# Redesigning a minibinder for a dinoflagellate phosphatase

The target is a protein-tyrosine-phosphatase from Dinophyceae.

Target sequence: MINELGGLSQPSLKASDTDWAIYLLNLAESLAKDVNELPPQPAMVAPGLFLGGLPEAQDVAALDSRRVDCVLNLAPAECGASSSRGLPRHFSTKDIEAQDSLDYDLFGQDVANAFAFIERGLGEGRATLVHCFAGRNRSATICAAWMVQRTRMPLVEAVKLLAEKRGLVLQNQTFLEGLVAMARDEDLLVA

Starting minibinder: SEEEELAELEKKFKKKQAALYKEAFDLIFEEGQEPVPVWDWHEKEADKLFEKYLEDKRKIEEAYA

Backbone model:
């Protein structure tokens, strides 16, 4: 495939997860929309699923206007526990302490626990905001995993959509290696 | 009461939203449709459902004003 994105060449399917993660990191950076080109925040990234950071998690009026009433907080140490932020009582919340570091295993239990919370909300007709502090790595990784595993979107397409909707995302190489492994197991790395 | 009518309206709306989410996932997993077209369809249907909810809410609120 001829690269149309600033000289990036998509790896072969046989390339290592690390090679793919580096490619996707650079792809996400090259496709990131400027703040003035973004849709209203928080961004909808799949049916019933929204991505943001702390400012979006605190903007009750915006959450209400987007019909979001479940909040998944991946950074309670940085953002404060959801129970301490005074959200109206109609919000359902869950905190998962995750670190944005290269030695943190988000794919151990965090993806499964996040999915269970999102799925419970959807069964009740409720949309979920997935957020961390900046809304770029931990939360975007959970959203990308959902888009691949629960909506069968190819990972390359999910990365492009997240960059379009949120801007700069998916800059943690370890998380990207986990996404690549998951997508490869599903045969959803590419279209 | 107004509070009871608004609560019942919201419960009905949430049940319809849950059904619409389920329909979107069934189109992908049971019928094998591509995700983006299903998402476009779902967004259109969700907007229609929400606009109806807002209209019904306004009518209840006006009836008790």
């Amino acid at each position: 495939m001829i690269n149309e994105l600033g000289g990036l060449s998509q790896p072969s399917l046989k390339a290592s997860d690390t090679d793919w993660a580096i490619y996707l990191l650079n792809l996400a950076e090259s496709l990131a929309k400027d703040v003035n080109e973004l849709p209203p925040q928080p961004a909808m990234v799949a049916p019933g699923l929204f991505l943001g950071g702390l400012p979006e998690a605190q903007d009750v009026a915006a959450l209400d206007s987007r019909r979001v009433d479940c909040v998944l907080n991946l950074a309670p140490a940085e953002c404060g526990a959801s129970s301490s932020r005074g959200l109206p009582r109609h919000f359902s919340t869950k905190d998962i302490e995750a670190q944005d570091s290269l030695d943190y295993d988000l794919f151990g239990q965090d993806v499964a626990n996040a999915f269970a919370f999102i799925e419970r909300g959807l069964g009740e007709g409720r949309a979920t905001l997935v957020h961390c502090f900046a809304g770029r790595n931990r939360s975007a990784t959970i959203c990308a995993a959902w888009m691949v595993q629960r909506t069968r979107m190819p990972l390359v397409e999910a990365v492009k959509l997240l960059a379009e909707k949120r801007g700069l995302v998916l800059q943690n190489q370890t998380f990207l290696e986990g996404l690549v492994a998951m997508a490869r197991d599903e045969d959803l790395l590419v279209a | 009461s107004e509070e009871e009518e608004l609560a019942e309206l919201e419960k009905k709306f949430k049940k319809k939203q849950a059904a619409l989410y389920k329909e979107a996932f069934d189109l992908i997993f049971e019928e094998g449709q591509e995700p983006v077209p299903v998402w476009d369809w779902h967004e259109k249907e969700a907007d229609k459902l929400f606009e109806k909810y807002l209209e019904d809410k306004r009518k209840i609120e006006e009836a008790y004003a």

Every structure and binding outcome here comes from a computed prediction of the interface, and none has been checked by experiment.

## Beside the target's arginines

The first mutant, F29Y, leaves computed binding essentially unchanged. In the binder's first helix, F29 lies against the target's R150 and R152, while the tyrosine keeps only R152. Its added hydroxyl finds no hydrogen-bond partner on the target, and the starting design remains the parent.

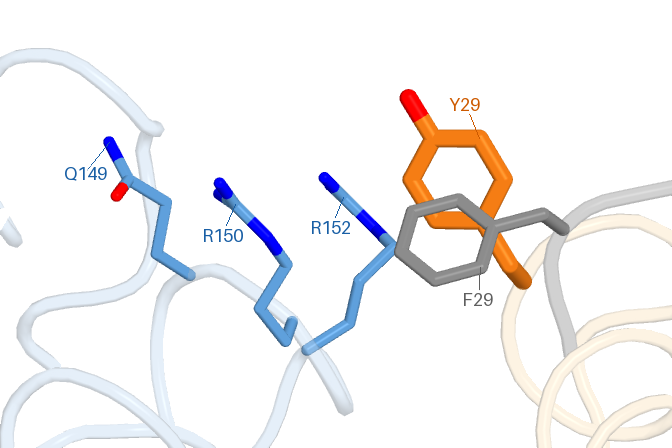
F29Y beside the target's Q149, R150 and R152, with the old side chain in gray, the new one in orange and target residues in blue. Throughout, dashed lines are the polar contacts of just the one model drawn; the text goes by what most predictions agree on, which may be fewer bonds.

F50Y, the same swap in the binder's second helix, sends computed binding up. Both rings rest on the target's R67, so the contacts do not explain the gain, though a more polar ring may suit a charged neighbor. This mutant becomes the parent.

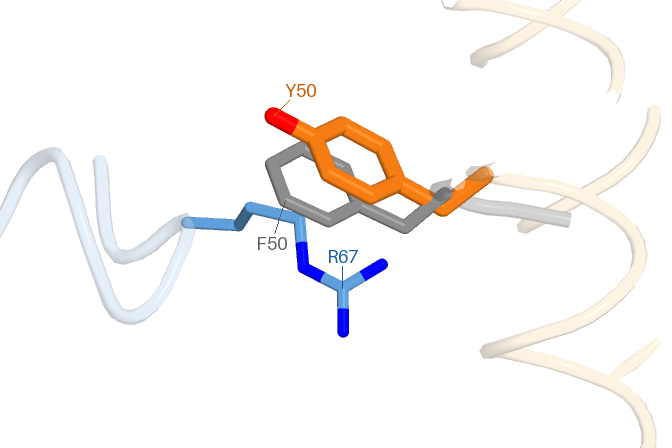
F50Y next to the target's R67.

## Around the G48 and G125 loops

Y21F scores level with the parent. In the middle of the binder's first helix, either ring covers the target's P47, G48, L122 and G125, which suggests that the hydroxyl contributes little. Nearby, the binder's F25 loses touch with the target's W146. The parent stays as it is.

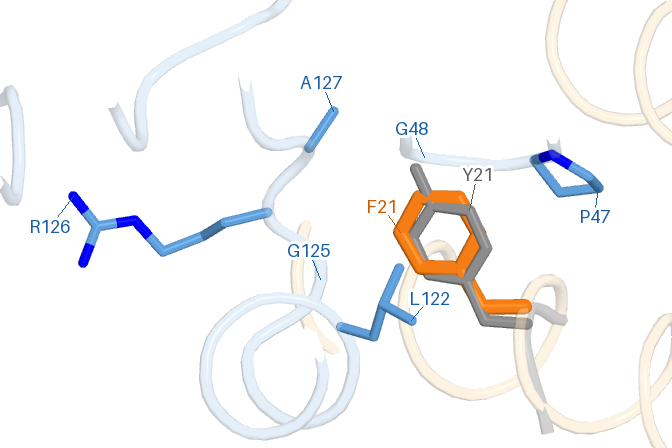
Y21F among the target's P47, G48, L122 and G125.

Y21F+F29L is a better predicted binder than the parent. F21 keeps the tyrosine's contacts and adds the target's R126, while L29 holds on to R152 and lets go of R150. The binder's F25 now reaches the target's T151, and its A18 eases away from G123. Since Y21F alone makes no difference, the leucine seems to help, at least alongside F21, perhaps by letting the helix settle differently. Both mutations are carried forward.

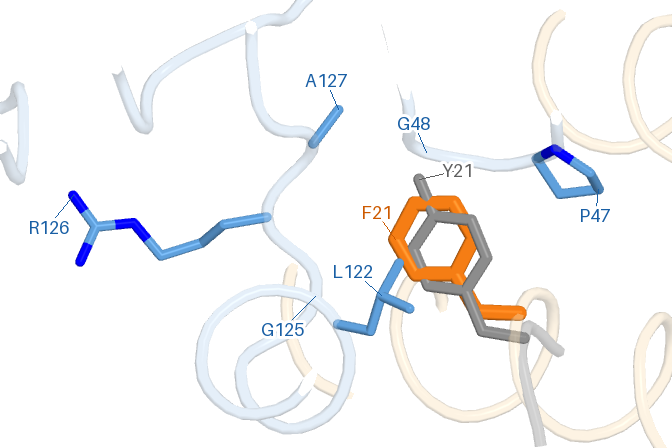
The Y21F half of the pair, with the target's P47, G48, L122, G125 and R126.

With F21M, computed binding drops sharply. Methionine still touches the target's G48, L122 and G125 and picks up A127, but it gives up P47 and R126. Farther along the binder, F25 parts from the target's W146 and I28 from T151, although Y50 gains a hydrogen bond to the backbone of the target's D64. Glycines leave the backbone exposed, and a flat ring probably covers such a surface better than a flexible chain can.

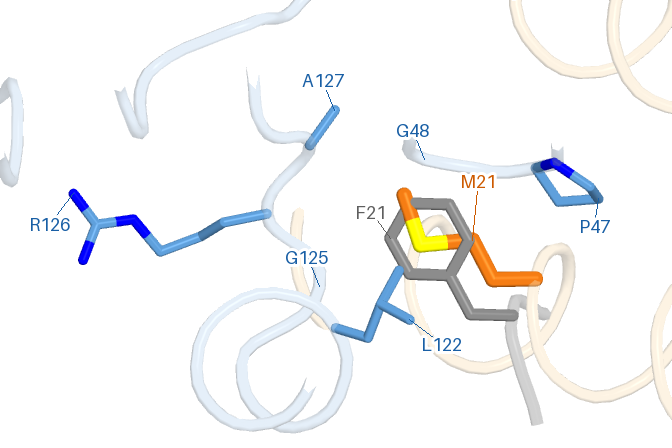
F21M against the target's G48, L122, G125 and A127.

F21L+Y50F scores far below the parent. Leucine keeps the target's P47, L122 and G125 but misses G48 and R126. The binder also loses the hydrogen bond from its Q17 to the target's G125 backbone, and the contact between its F25 and the target's T151. F50 still lies on the target's R67 and adds S65, but it undoes an earlier gain, so either mutation could contribute to the fall.

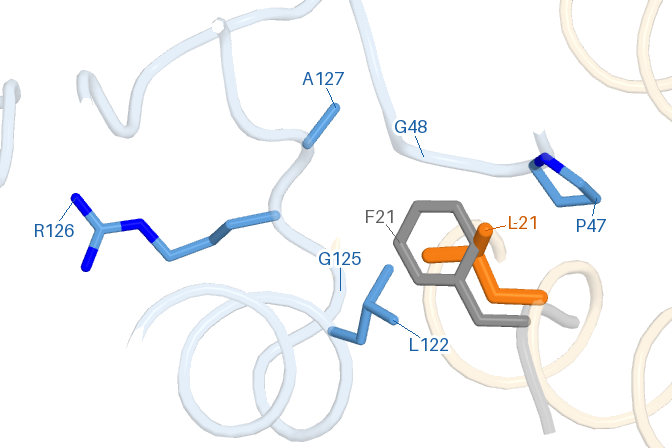
F21L with the target's P47, G48, L122, G125 and R126.

## From T151 to R67

I28N+D47L is a much poorer predicted binder. In the parent, the binder's I28 leans on the target's T151, and its D47, on the other helix, forms a salt bridge with the target's R67. The mutant makes a greasy side chain polar and a charged one greasy. The prediction cannot place it on the target with any confidence, so there are no new contacts to read, and the loss cannot be divided between the mutations.

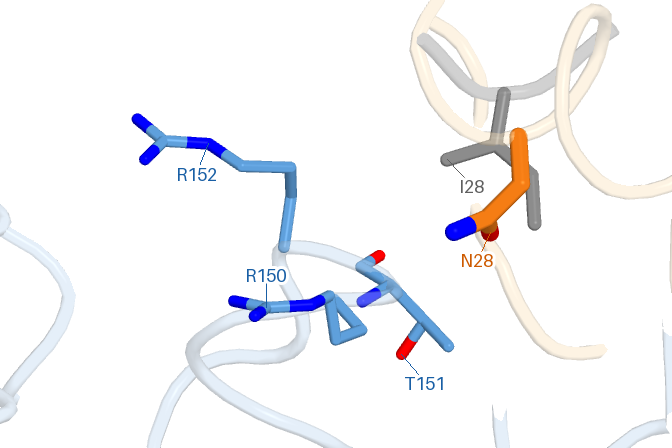
I28N near the target's R150, T151 and R152, with the mutant laid onto the parent's pose.

## The surface around P47 and L122

Computed binding goes down steeply with F21H+L29Q. Histidine keeps the target's G48, L122 and G125 but not P47 or R126, and the binder's F25 slips off the target's W146. Glutamine trades leucine's contact with the target's R152 for a hydrogen bond to the R150 backbone. A smaller, polar ring may be a poor substitute for phenylalanine, though the glutamine could share the blame.

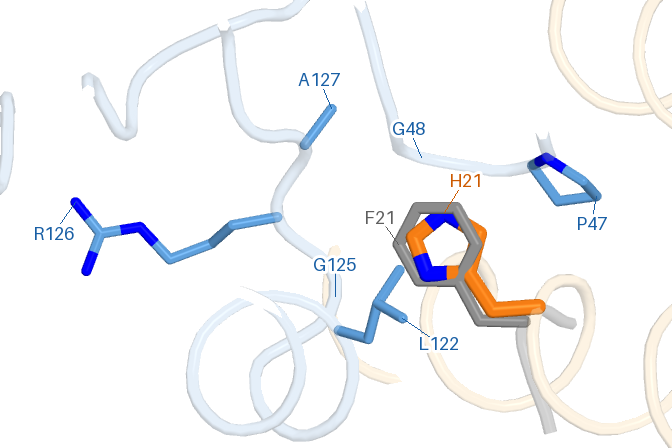
F21H facing the target's P47, G48, L122 and G125.

F25Y scores above the parent. One turn along from the binder's F21, F25 sits against the target's L122, W146 and T151. Tyrosine keeps all of these, extends to P47 and R150, and forms hydrogen bonds with W146 and the P47 backbone. The binder's F21 also gains the target's A127. The hydroxyl apparently finds polar partners here without disturbing the ring's packing, and Y25 joins the parent.

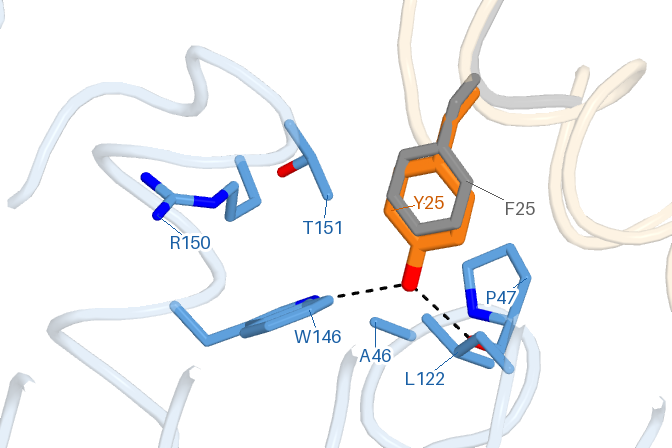
F25Y amid the target's P47, L122, W146, R150 and T151.

A18N+W39V makes no real difference to computed binding. On the binder's second helix, W39 spreads over the target's V45, A46, P47, M147, T151, M153 and L161, whereas the small valine reaches just M44, A46 and P47. On the first helix, A18 only grazes the target, but asparagine hydrogen-bonds to the backbone of L122 and G123. The binder's F13 and K14 also gain contacts with the target's R67 and R126, respectively, while its E10 comes close to the like-charged D69. Gains and losses may be canceling out, and neither mutation is kept.

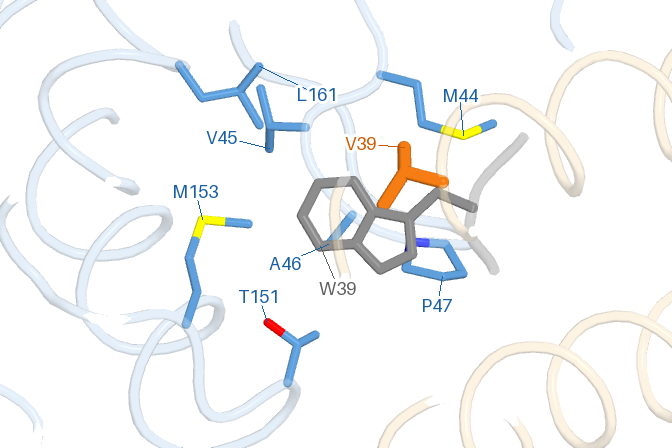
W39V over the target's M44, V45, A46, P47, M153 and L161.

F21E brings a large fall in computed binding. Glutamate makes a hydrogen bond to the backbone of the target's G48, but of the ring's broad footprint only the packing against L122 survives. New contacts from the binder's L29 to the target's T151, and from its E43 to M44, do not make up for it. Putting a charge on this largely nonpolar patch probably costs more in lost water and packing than the hydrogen bond returns.

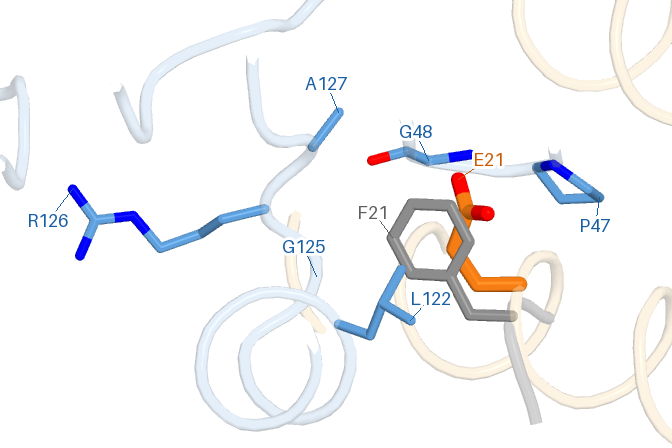
F21E near the target's P47, G48, L122 and G125.

Y25W is a far poorer predicted binder than the parent. Tryptophan touches the target's W146 and R150 but loses P47, L122 and T151, along with the tyrosine's hydrogen bonds. The binder's E43 gains the target's M44, to little apparent effect. The double ring seems too bulky for the space that phenylalanine and tyrosine both occupy.

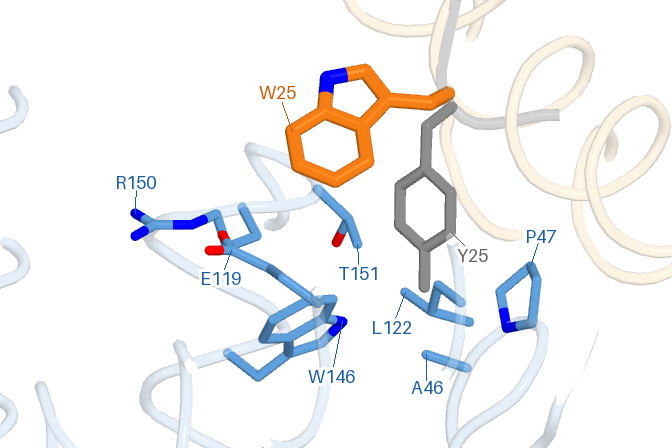
Y25W alongside the target's P47, L122, W146, R150 and T151.

F21L, this time on its own, scores below the parent. Leucine again covers the target's P47, L122 and G125, leaving G48, R126 and A127 behind, and again the binder's Q17 loses its hydrogen bond to the target's G125. Being hydrophobic is evidently not enough at this position. The drop is milder than for F21L+Y50F, although the parent has changed since then.

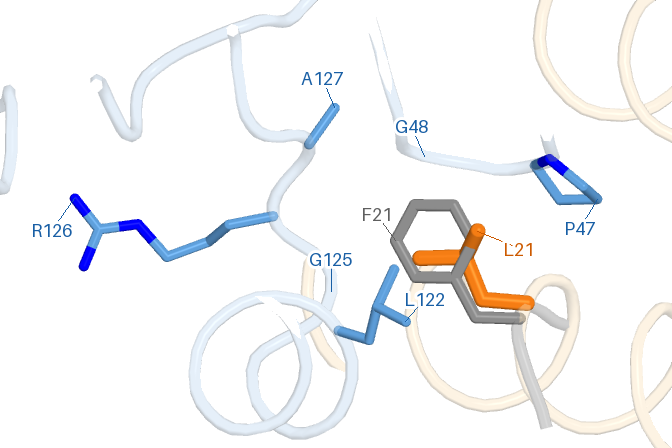
F21L among the target's P47, G48, L122, G125, R126 and A127.

## The M153 patch and its neighbors

With W39F+E43D, computed binding goes up. Phenylalanine keeps the tryptophan's nonpolar contacts on the target, including P47, M153 and L161, and gives up only M147. A turn away on the binder, E43 merely brushes the target's M44, while the shorter aspartate forms a salt bridge with R66. The binder's L29 also reaches the target's T151. A trimmer ring and a new charge pair are both plausible reasons for the gain, and the two mutations pass into the parent together.

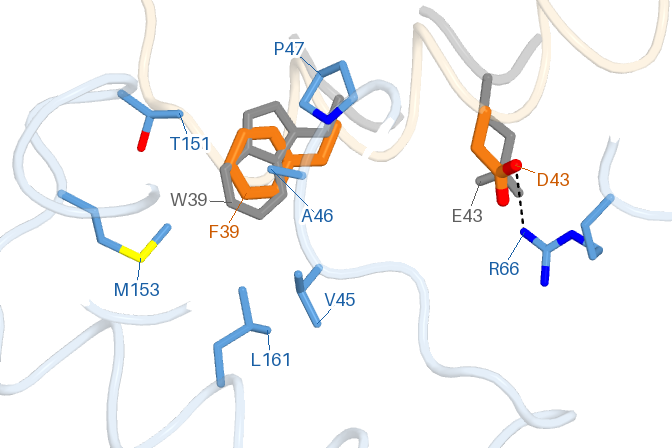
W39F+E43D with the target's V45, A46, P47, R66, M153 and L161.

I28N alone is a poorer predicted binder. Asparagine touches the target's T151 just as isoleucine does, but the binder's L29 loses that residue, while its D43 picks up the target's M44. Isoleucine may be the better partner for threonine's methyl group, and asparagine is also less at home in a helix. The milder outcome hints that D47L added to the earlier double mutant's loss, though the parents differ.

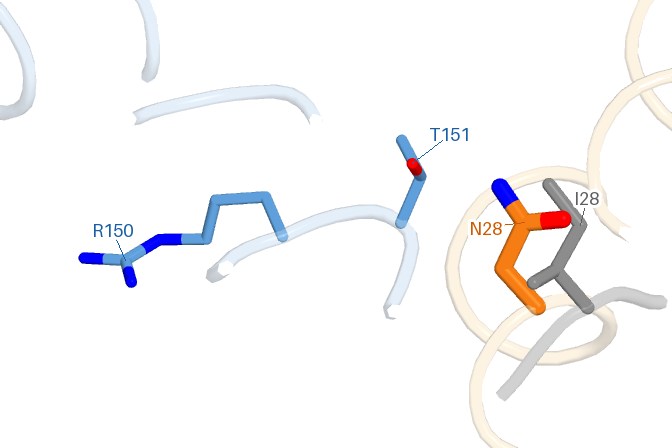
I28N beside the target's R150 and T151.

D43T scores about the same as the parent and is not kept. The salt bridge to the target's R66 disappears, threonine only skims M44, and the binder's L29 comes away from the target's T151. That bridge therefore seems to be worth little, which points tentatively to F39 as the source of the gain in W39F+E43D.

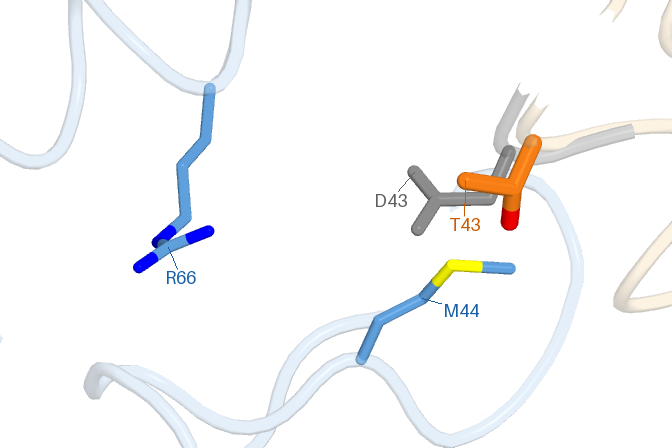
D43T near the target's M44 and R66.

## The edge at D69 and R67

K14Y+Y50F leaves computed binding about where it was. Early in the binder's first helix, K14 forms a salt bridge with the target's D69. Tyrosine replaces it with a hydrogen bond and lies against both D69 and R126. F50 stays on the target's R67, and the binder's D43 gains M44. Since tyrosine was favored at position 50 earlier, Y14 may be offsetting a loss there, but this mutant cannot separate the two. The parent is retained.

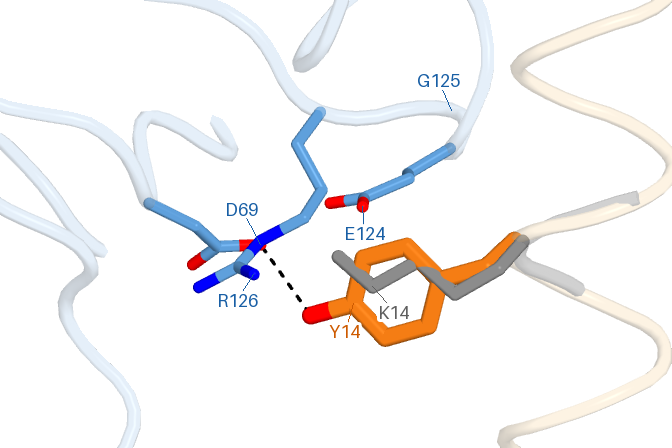
K14Y with the target's D69, E124, G125 and R126.

## The whole interface

The best design overall carries Y21F+F25Y+F29L+W39F+E43D+F50Y. It is a far better predicted binder than the starting design, and its interface is modeled with confidence.

Final minibinder: SEEEELAELEKKFKKKQAALFKEAYDLILEEGQEPVPVFDWHDKEADKLYEKYLEDKRKIEEAYA

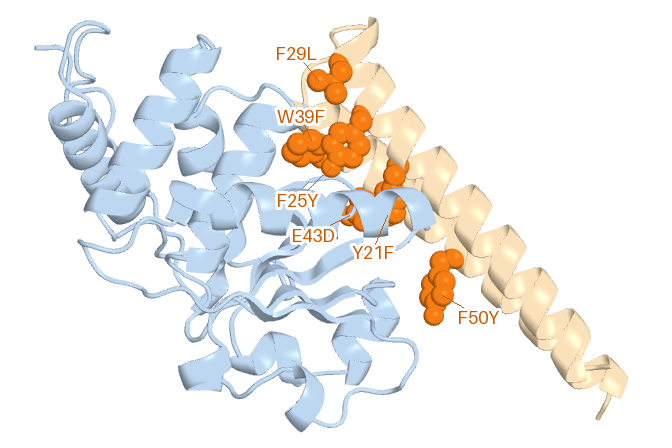
The final complex, with the target in pale blue, the binder in pale orange and the side chains that differ from the start as orange spheres.

The predictions favor a binder that surrounds the target's P47 with aromatic rings. Binder position 21 does best with phenylalanine or tyrosine, lying across the target's G48, L122 and G125 while the binder's Q17 bonds to the G125 backbone. Position 25 favors tyrosine, which packs well and hydrogen-bonds to the target's W146 and P47 backbone. At position 39, phenylalanine covers the nonpolar patch running to the target's M153 and L161, though valine is tolerated when paired with N18.

Toward the edges, the predictions favor the binder's nonpolar I28 and L29 by the target's T151 and R152, and its Y50 on the target's R67. The binder's D47 is worth keeping opposite that same arginine, although it is never changed alone. Binder positions 14 and 43 appear more forgiving, since their salt bridges can go in mutants with similar computed binding.

The substitutions to avoid, by these predictions, are methionine, leucine, glutamate and probably histidine at binder position 21, tryptophan at 25 and asparagine at 28. In the center of this site, a new hydrogen bond seems to pay only when the packing around it survives.